# Mutating a nanobody against a response regulator receiver protein

The target is a response regulator receiver protein from Allomuricauda, possibly a single domain of it.

Target sequence: MEKTIILVDDDPTFNWVSSKLIQKVSPDLKVKEFSNGRMALDFLQDNFNEKDHYTILLDINMPEMNGWEFMDAIEKSDWANSKSISVYIVSSSTDPSDMETARTYGLIKDYLQKPLNFDVVTDIVSQQ

Starting nanobody, numbered sequentially rather than by an antibody scheme: EVQLVESGGGLVQAGGSLRLSCVASGITFDLEFTAWYRQPPGNERDWVATIFDDESYYADSVKGRFTVSRDNAKNTLYLQMNSLEPEDTATYYCWDAEKNIWGQGTLVTVSS

In silico complex, binder last:
Amino acid sequence: MEKTIILVDDDPTFNWVSSKLIQKVSPDLKVKEFSNGRMALDFLQDNFNEKDHYTILLDINMPEMNGWEFMDAIEKSDWANSKSISVYIVSSSTDPSDMETARTYGLIKDYLQKPLNFDVVTDIVSQQ
Amino acid sequence: EVQLVESGGGLVQAGGSLRLSCVASGITFDLEFTAWYRQPPGNERDWVATIFDDESYYADSVKGRFTVSRDNAKNTLYLQMNSLEPEDTATYYCWDAEKNIWGQGTLVTVSS
Repeated sequence: MEKTIILVDDDPTFNWVSSKLIQKVSPDLKVKEFSNGRMALDFLQDNFNEKDHYTILLDINMPEMNGWEFMDAIEKSDWANSKSISVYIVSSSTDPSDMETARTYGLIKDYLQKPLNFDVVTDIVSQQ
Repeated sequence: EVQLVESGGGLVQAGGSLRLSCVASGITFDLEFTAWYRQPPGNERDWVATIFDDESYYADSVKGRFTVSRDNAKNTLYLQMNSLEPEDTATYYCWDAEKNIWGQGTLVTVSS
């Protein structure tokens, strides 16, 4: 079983900072970065392996395909109802309506605030 | 107790320079993964610069003007800000990723 962290955020700085943090916590963990939901979805559709685990750190506001549109597409797919996918929303917002929306998706494990820190990343990695 | 304390903010004219300091106290930090963020008035907090394992990284809006550095002997993170513009007006915060702690901020006001 291979474990991959997928960072989906249109802010390249957030992706870079988070990737370095993940490398510090778990140097051998695979990290993939995408600037929008469409690119991340295309990658998963082309490369999904049901024997592996994918942890998706997902921003809400992105061009092309936002975080909610990505979640809608993922939950409609046949492969996404496996135990192989965990999603964490990562946002700088504390808006209660976004947190309530996240709760409507079964694949979303938690709603996290930017920036990520060592404790949060350690917990994500150790659970998977 | 563990604290980060920023200082060095103030009023400066456009084109001027300021150096911010962030002193870590209470427990020895290595400050290996630390960053500066800023919150402009009425806006969300934005990333400014990160230092990680002796490498420095910057937001596009500050590249070439700002330099982040650290002095581990003094447990201090620095942000040297040059060629300041009114858009740099914000409260500046330091953050340590390992301990997940923030300072209370120091206000920088850049007048035209």

All structures and binding outcomes here were computed, and none was measured.

## 1. W95->G

The variant carrying W95->G in the binder's CDR3 was predicted to bind worse than the parent sequence, at this stage the starting nanobody. W95 had rested against the target's loop residues P115, L116 and N117. With glycine, the nanobody could not be placed reliably on the target. Removing the broad indole ring probably left that loop without a supporting surface.

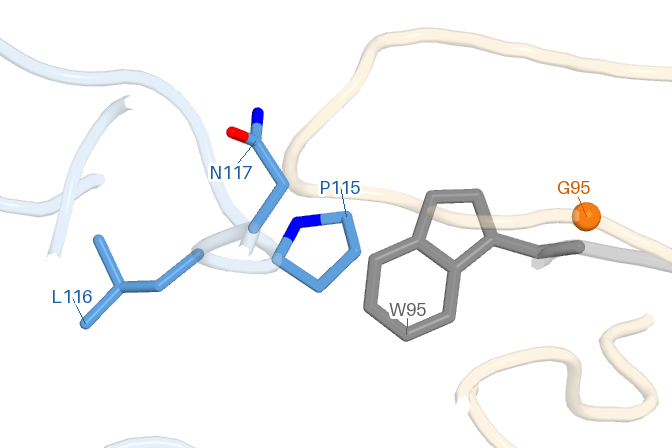
W95->G laid onto the parent's pose beside target P115, L116 and N117, with the old side chain gray, the new one orange and target residues blue. The close-ups each come from a single predicted structure, whose polar contacts are dashed; the text goes by what most predictions agree on, which may be fewer bonds.

## 2. F33->L

Predicted affinity decreased with F33->L in CDR1. The phenylalanine had touched the target's V17, K20, L21 and F118, a patch of greasy side chains and a lysine's hydrocarbon stem. The variant had no dependable binding geometry. Leucine is also hydrophobic, but it may have been too small to span this patch.

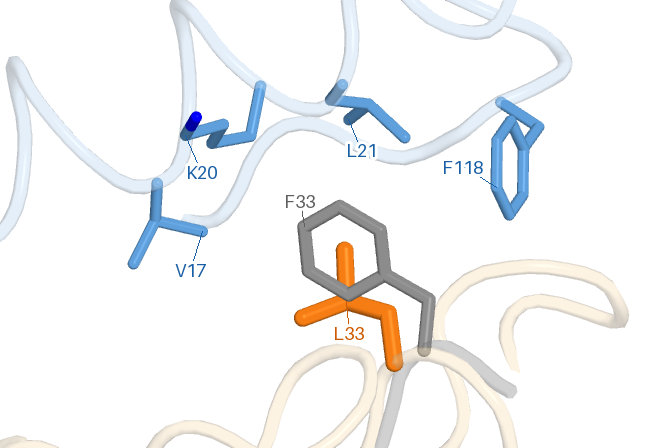
F33->L with target V17, K20, L21 and F118.

## 3. E32->W

The CDR1 mutation E32->W left predicted affinity about the same. E32 had formed a salt bridge with the target's K24, which tryptophan cannot do. The variant's placement was uncertain, so contacts could not explain the tie, and the parent sequence was kept.

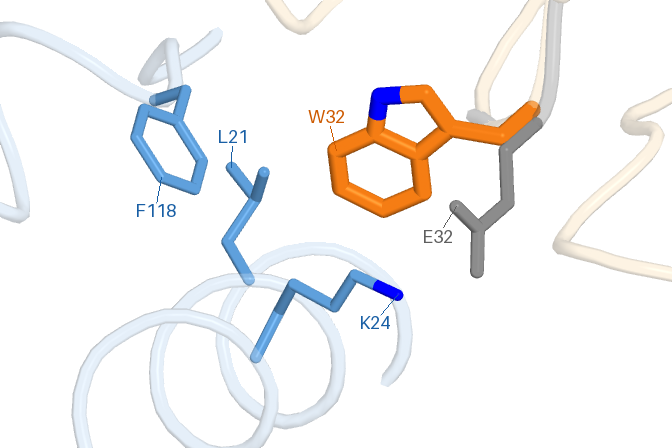
E32->W with target L21, K24 and F118.

## 4. A97->P

With A97->P in CDR3, the nanobody was predicted to bind worse. The backbone of A97 had made a hydrogen bond to the backbone of the target's F118, and the variant had no trustworthy docked position. Such a bond requires the chains to approach closely. Proline adds bulk, restricts the backbone and lacks an amide hydrogen, any of which could have interfered.

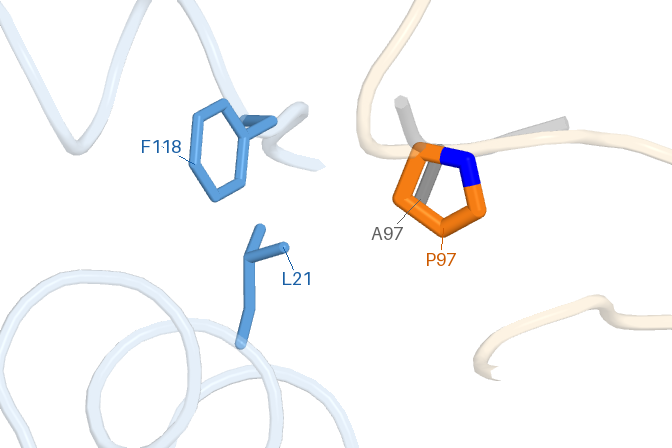
A97->P with target L21 and F118.

## 5. F33->S

F33->S lowered predicted affinity. A small, polar serine replaced the CDR1 ring that had covered the target's V17, K20, L21 and F118, and no clear binding arrangement emerged. Together with the leucine result, this suggested that the position needed a large nonpolar surface.

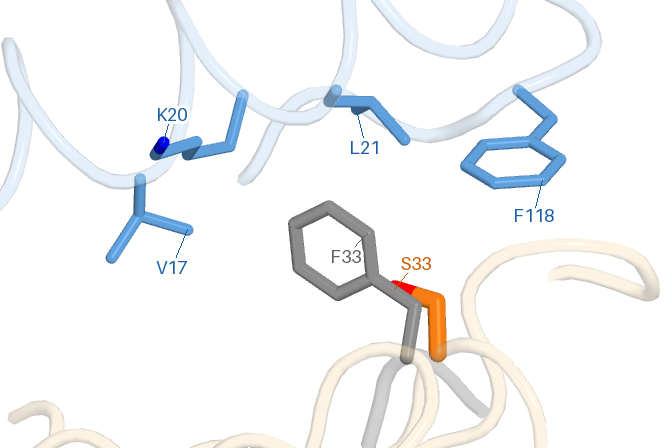
F33->S with target V17, K20, L21 and F118.

## 6. A97->L

The A97->L variant was predicted to bind worse. Unlike proline, leucine retains an ordinary backbone, in principle able to keep alanine's hydrogen bond to the target's F118. Yet the model of the complex was again unreliable. Both replacements were bigger than alanine, which pointed to limited room here.

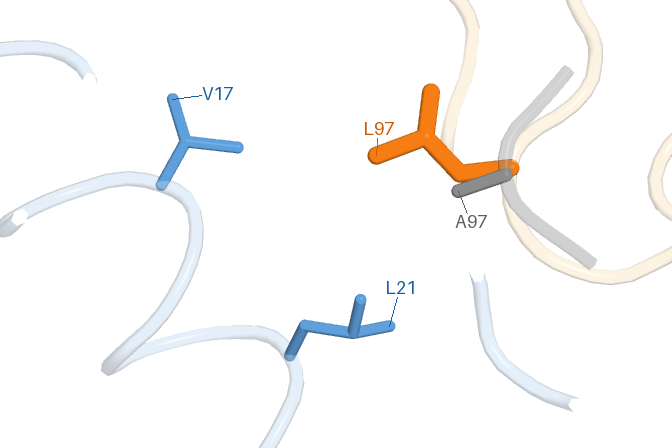
A97->L with target V17 and L21.

## 7. T50->F

T50->F in CDR2 produced a large increase in predicted affinity. Threonine had only grazed the target's V17, whereas phenylalanine reached T13, W16 and V17 on the target helix. The ring plausibly filled an underused space and buried more nonpolar surface.

Its neighbors also adjusted. The binder's F52 gained the target's W16 and V17 while giving up K24, F33 picked up K24, and framework residue W47 lost V17. This variant became the parent sequence.

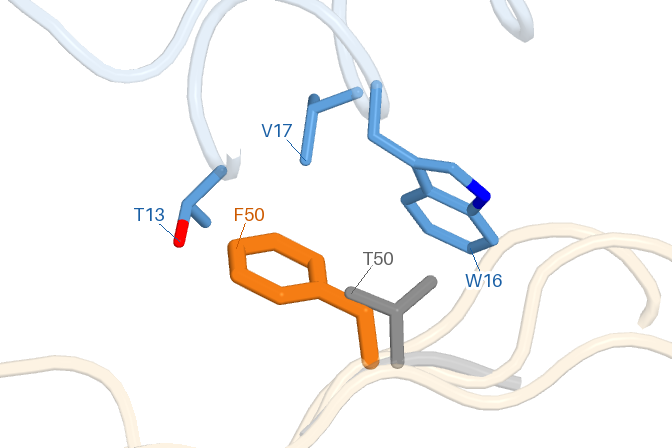
T50->F with target T13, W16 and V17.

## 8. F52->L

Relative to the new parent sequence, F52->L in CDR2 was predicted to bind worse. F52 had lain across the target's W16, V17, K20 and L21, but leucine kept only K20. The binder's E55 also lost a hydrogen bond to target W16, and F50 lost target T13. Binder F33 exchanged target K24 for V17, and D53 gained a salt bridge to K24. These gains apparently did not make up for the poorer coverage of the helix.

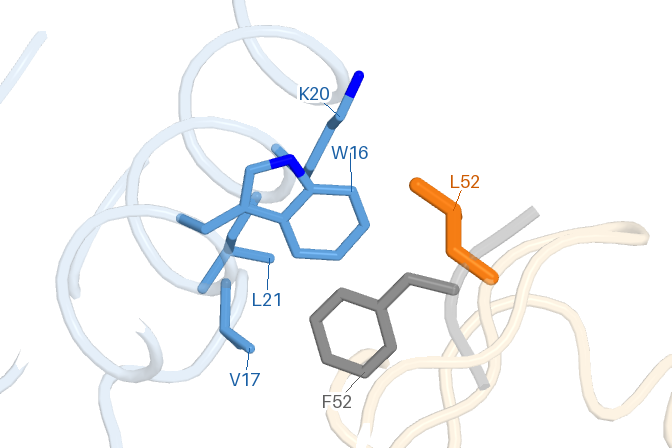
F52->L with target W16, V17, K20 and L21.

## 9. E98->A

Predicted affinity fell when CDR3 received E98->A. Both glutamate and alanine touched the target's F118, so the local contacts did not explain the result. The losses appeared elsewhere: binder F33 let go of target K24, and binder F52 of target V17 and L21. The longer, charged side chain may have helped to position the nanobody as a whole.

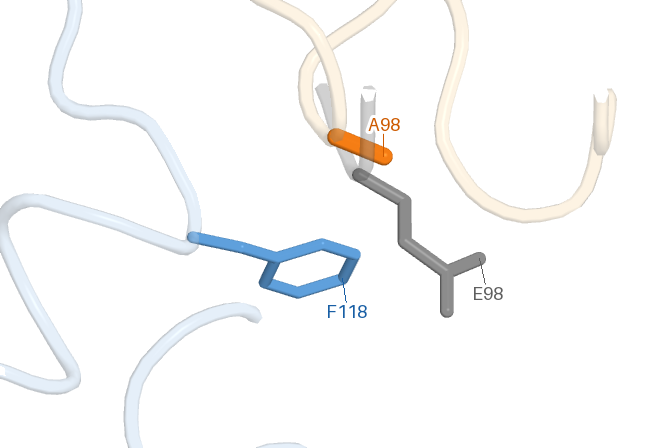
E98->A with target F118.

## 10. F52->Y

The variant with F52->Y was predicted to bind worse. Tyrosine preserved phenylalanine's contacts with the target's W16 and K20 but lost V17 and L21, and the hydrogen bond from binder E55 to target W16 disappeared. The added hydroxyl may have shifted the ring off the greasiest part of the helix. As with leucine, losing V17 accompanied the decline, so aromaticity alone did not seem sufficient.

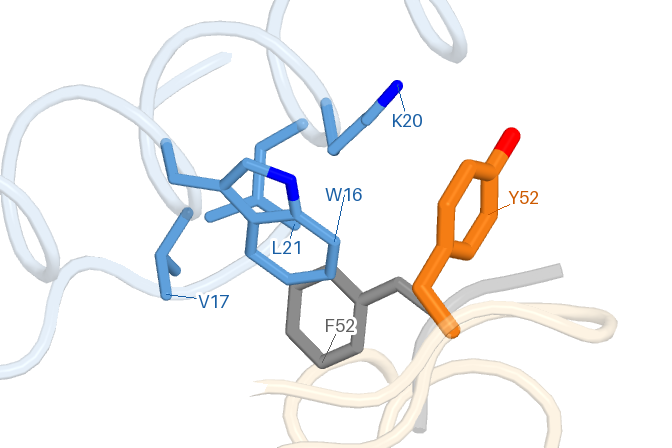
F52->Y with target W16, V17, K20 and L21.

## 11. N100->Y

N100->Y in CDR3 caused a large drop in predicted affinity. The compact, polar asparagine had sat against N117 in the target's loop. With tyrosine, the nanobody's position could no longer be trusted. The ring may have crowded the loop, although a single substitution could not separate the effect of size from that of losing the amide.

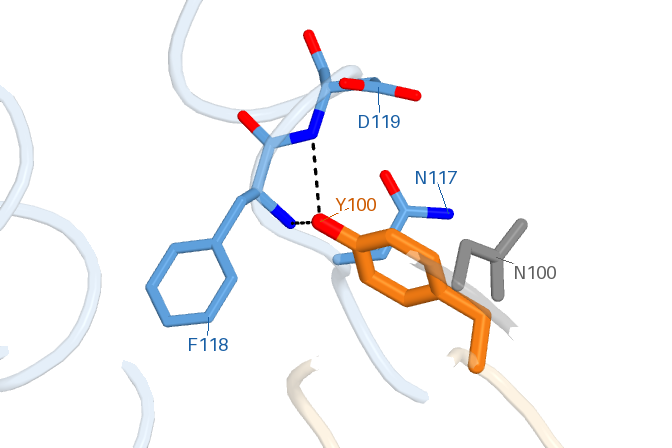
N100->Y with target N117, F118 and D119.

## 12. A97->V

With A97->V, predicted affinity decreased. Alanine had both touched the target's F118 and hydrogen-bonded to its backbone, while valine did neither and met target L21 instead. Binder F33 lost target F118 and K24 but gained V17, binder F52 lost V17, and binder E98 formed a salt bridge with K24. Even this modest enlargement seemed to displace CDR3, in keeping with the tight space suggested by proline and leucine.

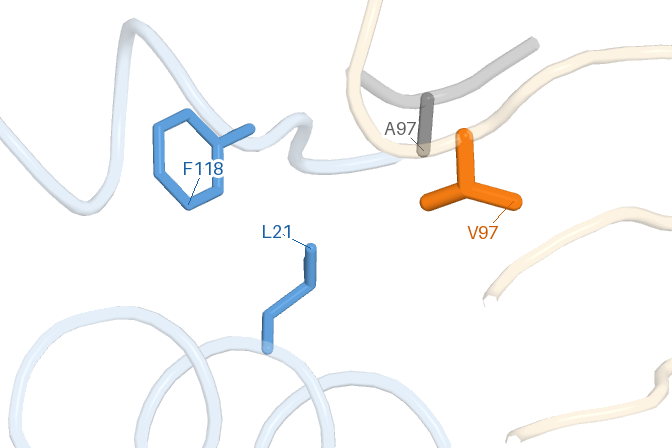
A97->V with target L21 and F118.

## 13. F50->L

The nanobody was predicted to bind worse after F50->L. Phenylalanine had engaged the target's T13, W16 and V17, whereas leucine made no consistent contact with the target. The surroundings largely reverted to their arrangement with threonine: binder W47 regained target V17, binder F52 traded target W16 and V17 for K24, and binder F33 moved from K24 to V17. Position 50 therefore appeared to need the ring's reach as well as hydrophobicity.

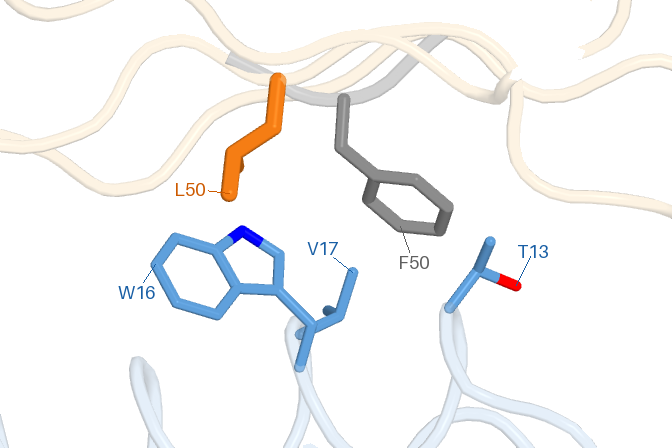
F50->L with target T13, W16 and V17.

## 14. E55->I

The E55->I variant, altered in CDR2, was predicted to bind far worse. E55 had leaned on the target's W16, accepted a hydrogen bond from it and formed a salt bridge with target K20. Isoleucine can supply neither polar interaction, and the variant had no credible docked arrangement. The carboxylate probably helped hold CDR2 in register with the helix.

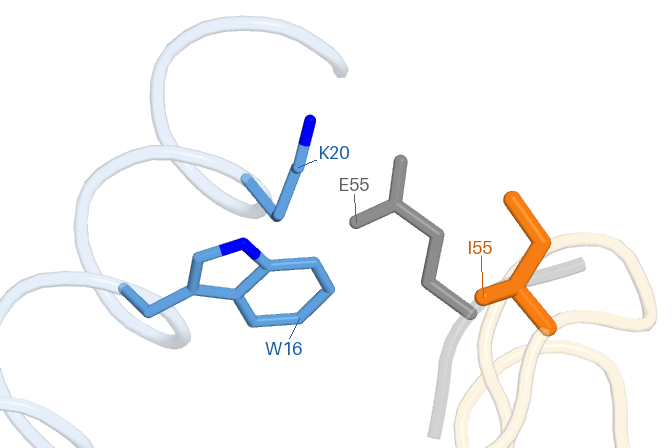
E55->I with target W16 and K20.

## 15. Y57->K

Predicted affinity increased with Y57->K in CDR2. Tyrosine had contacted the target's P12, T13 and W16, and lysine retained T13 and W16. No new contact accounted for the gain. A lysine can lay its hydrocarbon stem against a tryptophan while leaving its charge in water, and the target's nearby acidic stretch, D9 to D11, might favor that charge, but both ideas were conjecture. The mutation joined F50 in the parent sequence.

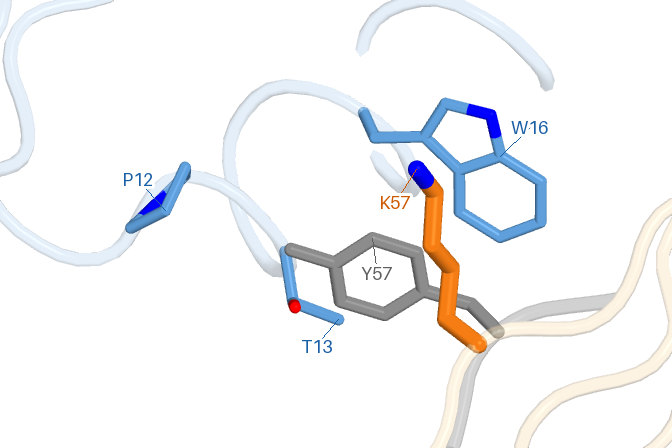
Y57->K with target P12, T13 and W16.

## 16. E32->W

On the parent sequence carrying F50 and K57, E32->W made no appreciable difference to predicted affinity. Here E32 had no persistent contact with the target, while tryptophan reached the target's L21, K24 and F118. However, neighboring binder F33 gave up target K20, K24 and F118 and shifted to W16 and V17. The two rings seemed to compete for the same surface, redistributing contact with little net benefit. The mutation was not kept.

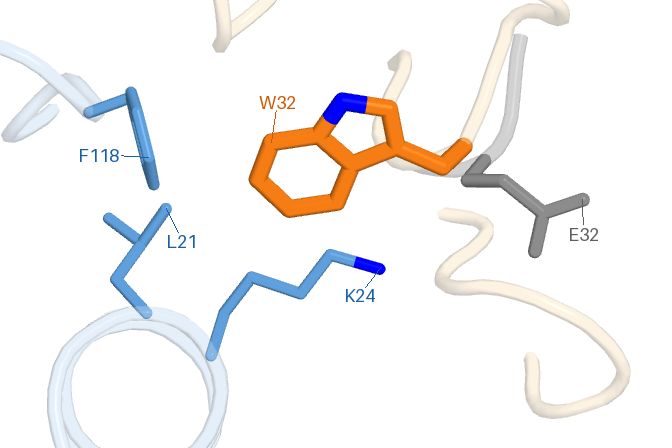
E32->W with target L21, K24 and F118.

## 17. F52->I

The F52->I variant was predicted to bind better and was carried forward. Isoleucine gave up phenylalanine's contact with the target's L21 but kept W16, V17 and K20. Binder F33 gained target V17, and binder D53 formed a salt bridge with target K24.

Those gains had also appeared with leucine, so they could not explain the improvement alone. Unlike leucine and tyrosine, isoleucine stayed against V17, perhaps because branching close to the backbone suited this part of the helix. The comparison was imperfect, since those earlier variants lacked K57.

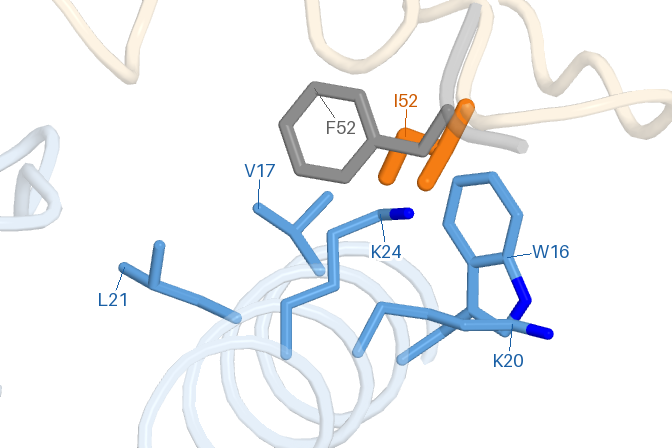
F52->I with target W16, V17, K20, L21 and K24.

## The final design

The best design combined T50->F, Y57->K and F52->I, all in CDR2. It was predicted to bind far better than the starting nanobody, and its interface was modelled with confidence.

Final sequence: EVQLVESGGGLVQAGGSLRLSCVASGITFDLEFTAWYRQPPGNERDWVAFIIDDESKYADSVKGRFTVSRDNAKNTLYLQMNSLEPEDTATYYCWDAEKNIWGQGTLVTVSS

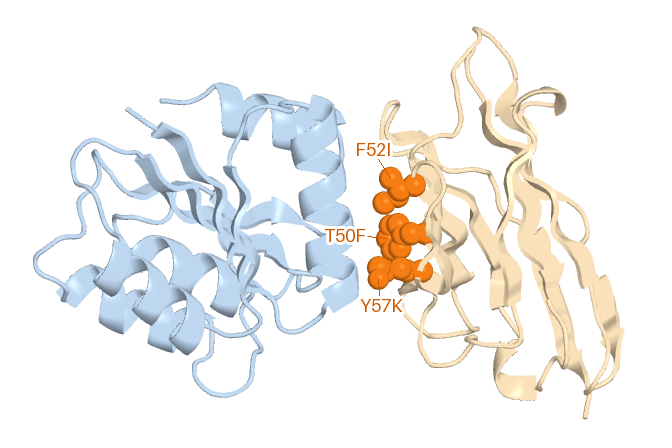
The whole final complex, with the target pale blue, the binder pale orange and the side chains that differ from the start as orange spheres.

## What this target wants from a binder

Along the target helix from T13 to K24, the predictions favored well-fitted nonpolar side chains. Binder position 50 did best with phenylalanine, set against target T13 and V17. Position 33 also favored phenylalanine, linking that helix to target F118, and smaller residues fared worse at both sites. Position 52 did best with isoleucine, covering target W16, V17 and K20, while leucine and tyrosine slipped off V17.

Around this core, the predictions favored charged residues. Binder E55 paired with target K20 and was very costly to replace with isoleucine. Lysine was preferred to tyrosine at position 57, and glutamate to alanine at 98, for less clear reasons. Binder D53 paired with target K24, though it was never mutated.

At the target's P115 to F118 segment, the predictions favored keeping the binder's broad W95, a small A97 that permitted the backbone hydrogen bond, and the compact N100. Framework residues Y37 and W102 met target P115, and W47 met target T13, but their preferences went untested.

The predictions argued against shrinking the rings at binder positions 33, 50 and 95, adding bulk at 97 or 100, and removing the acid at 55. They also offered no reward for a tryptophan at 32, which reached surface that F33 already covered.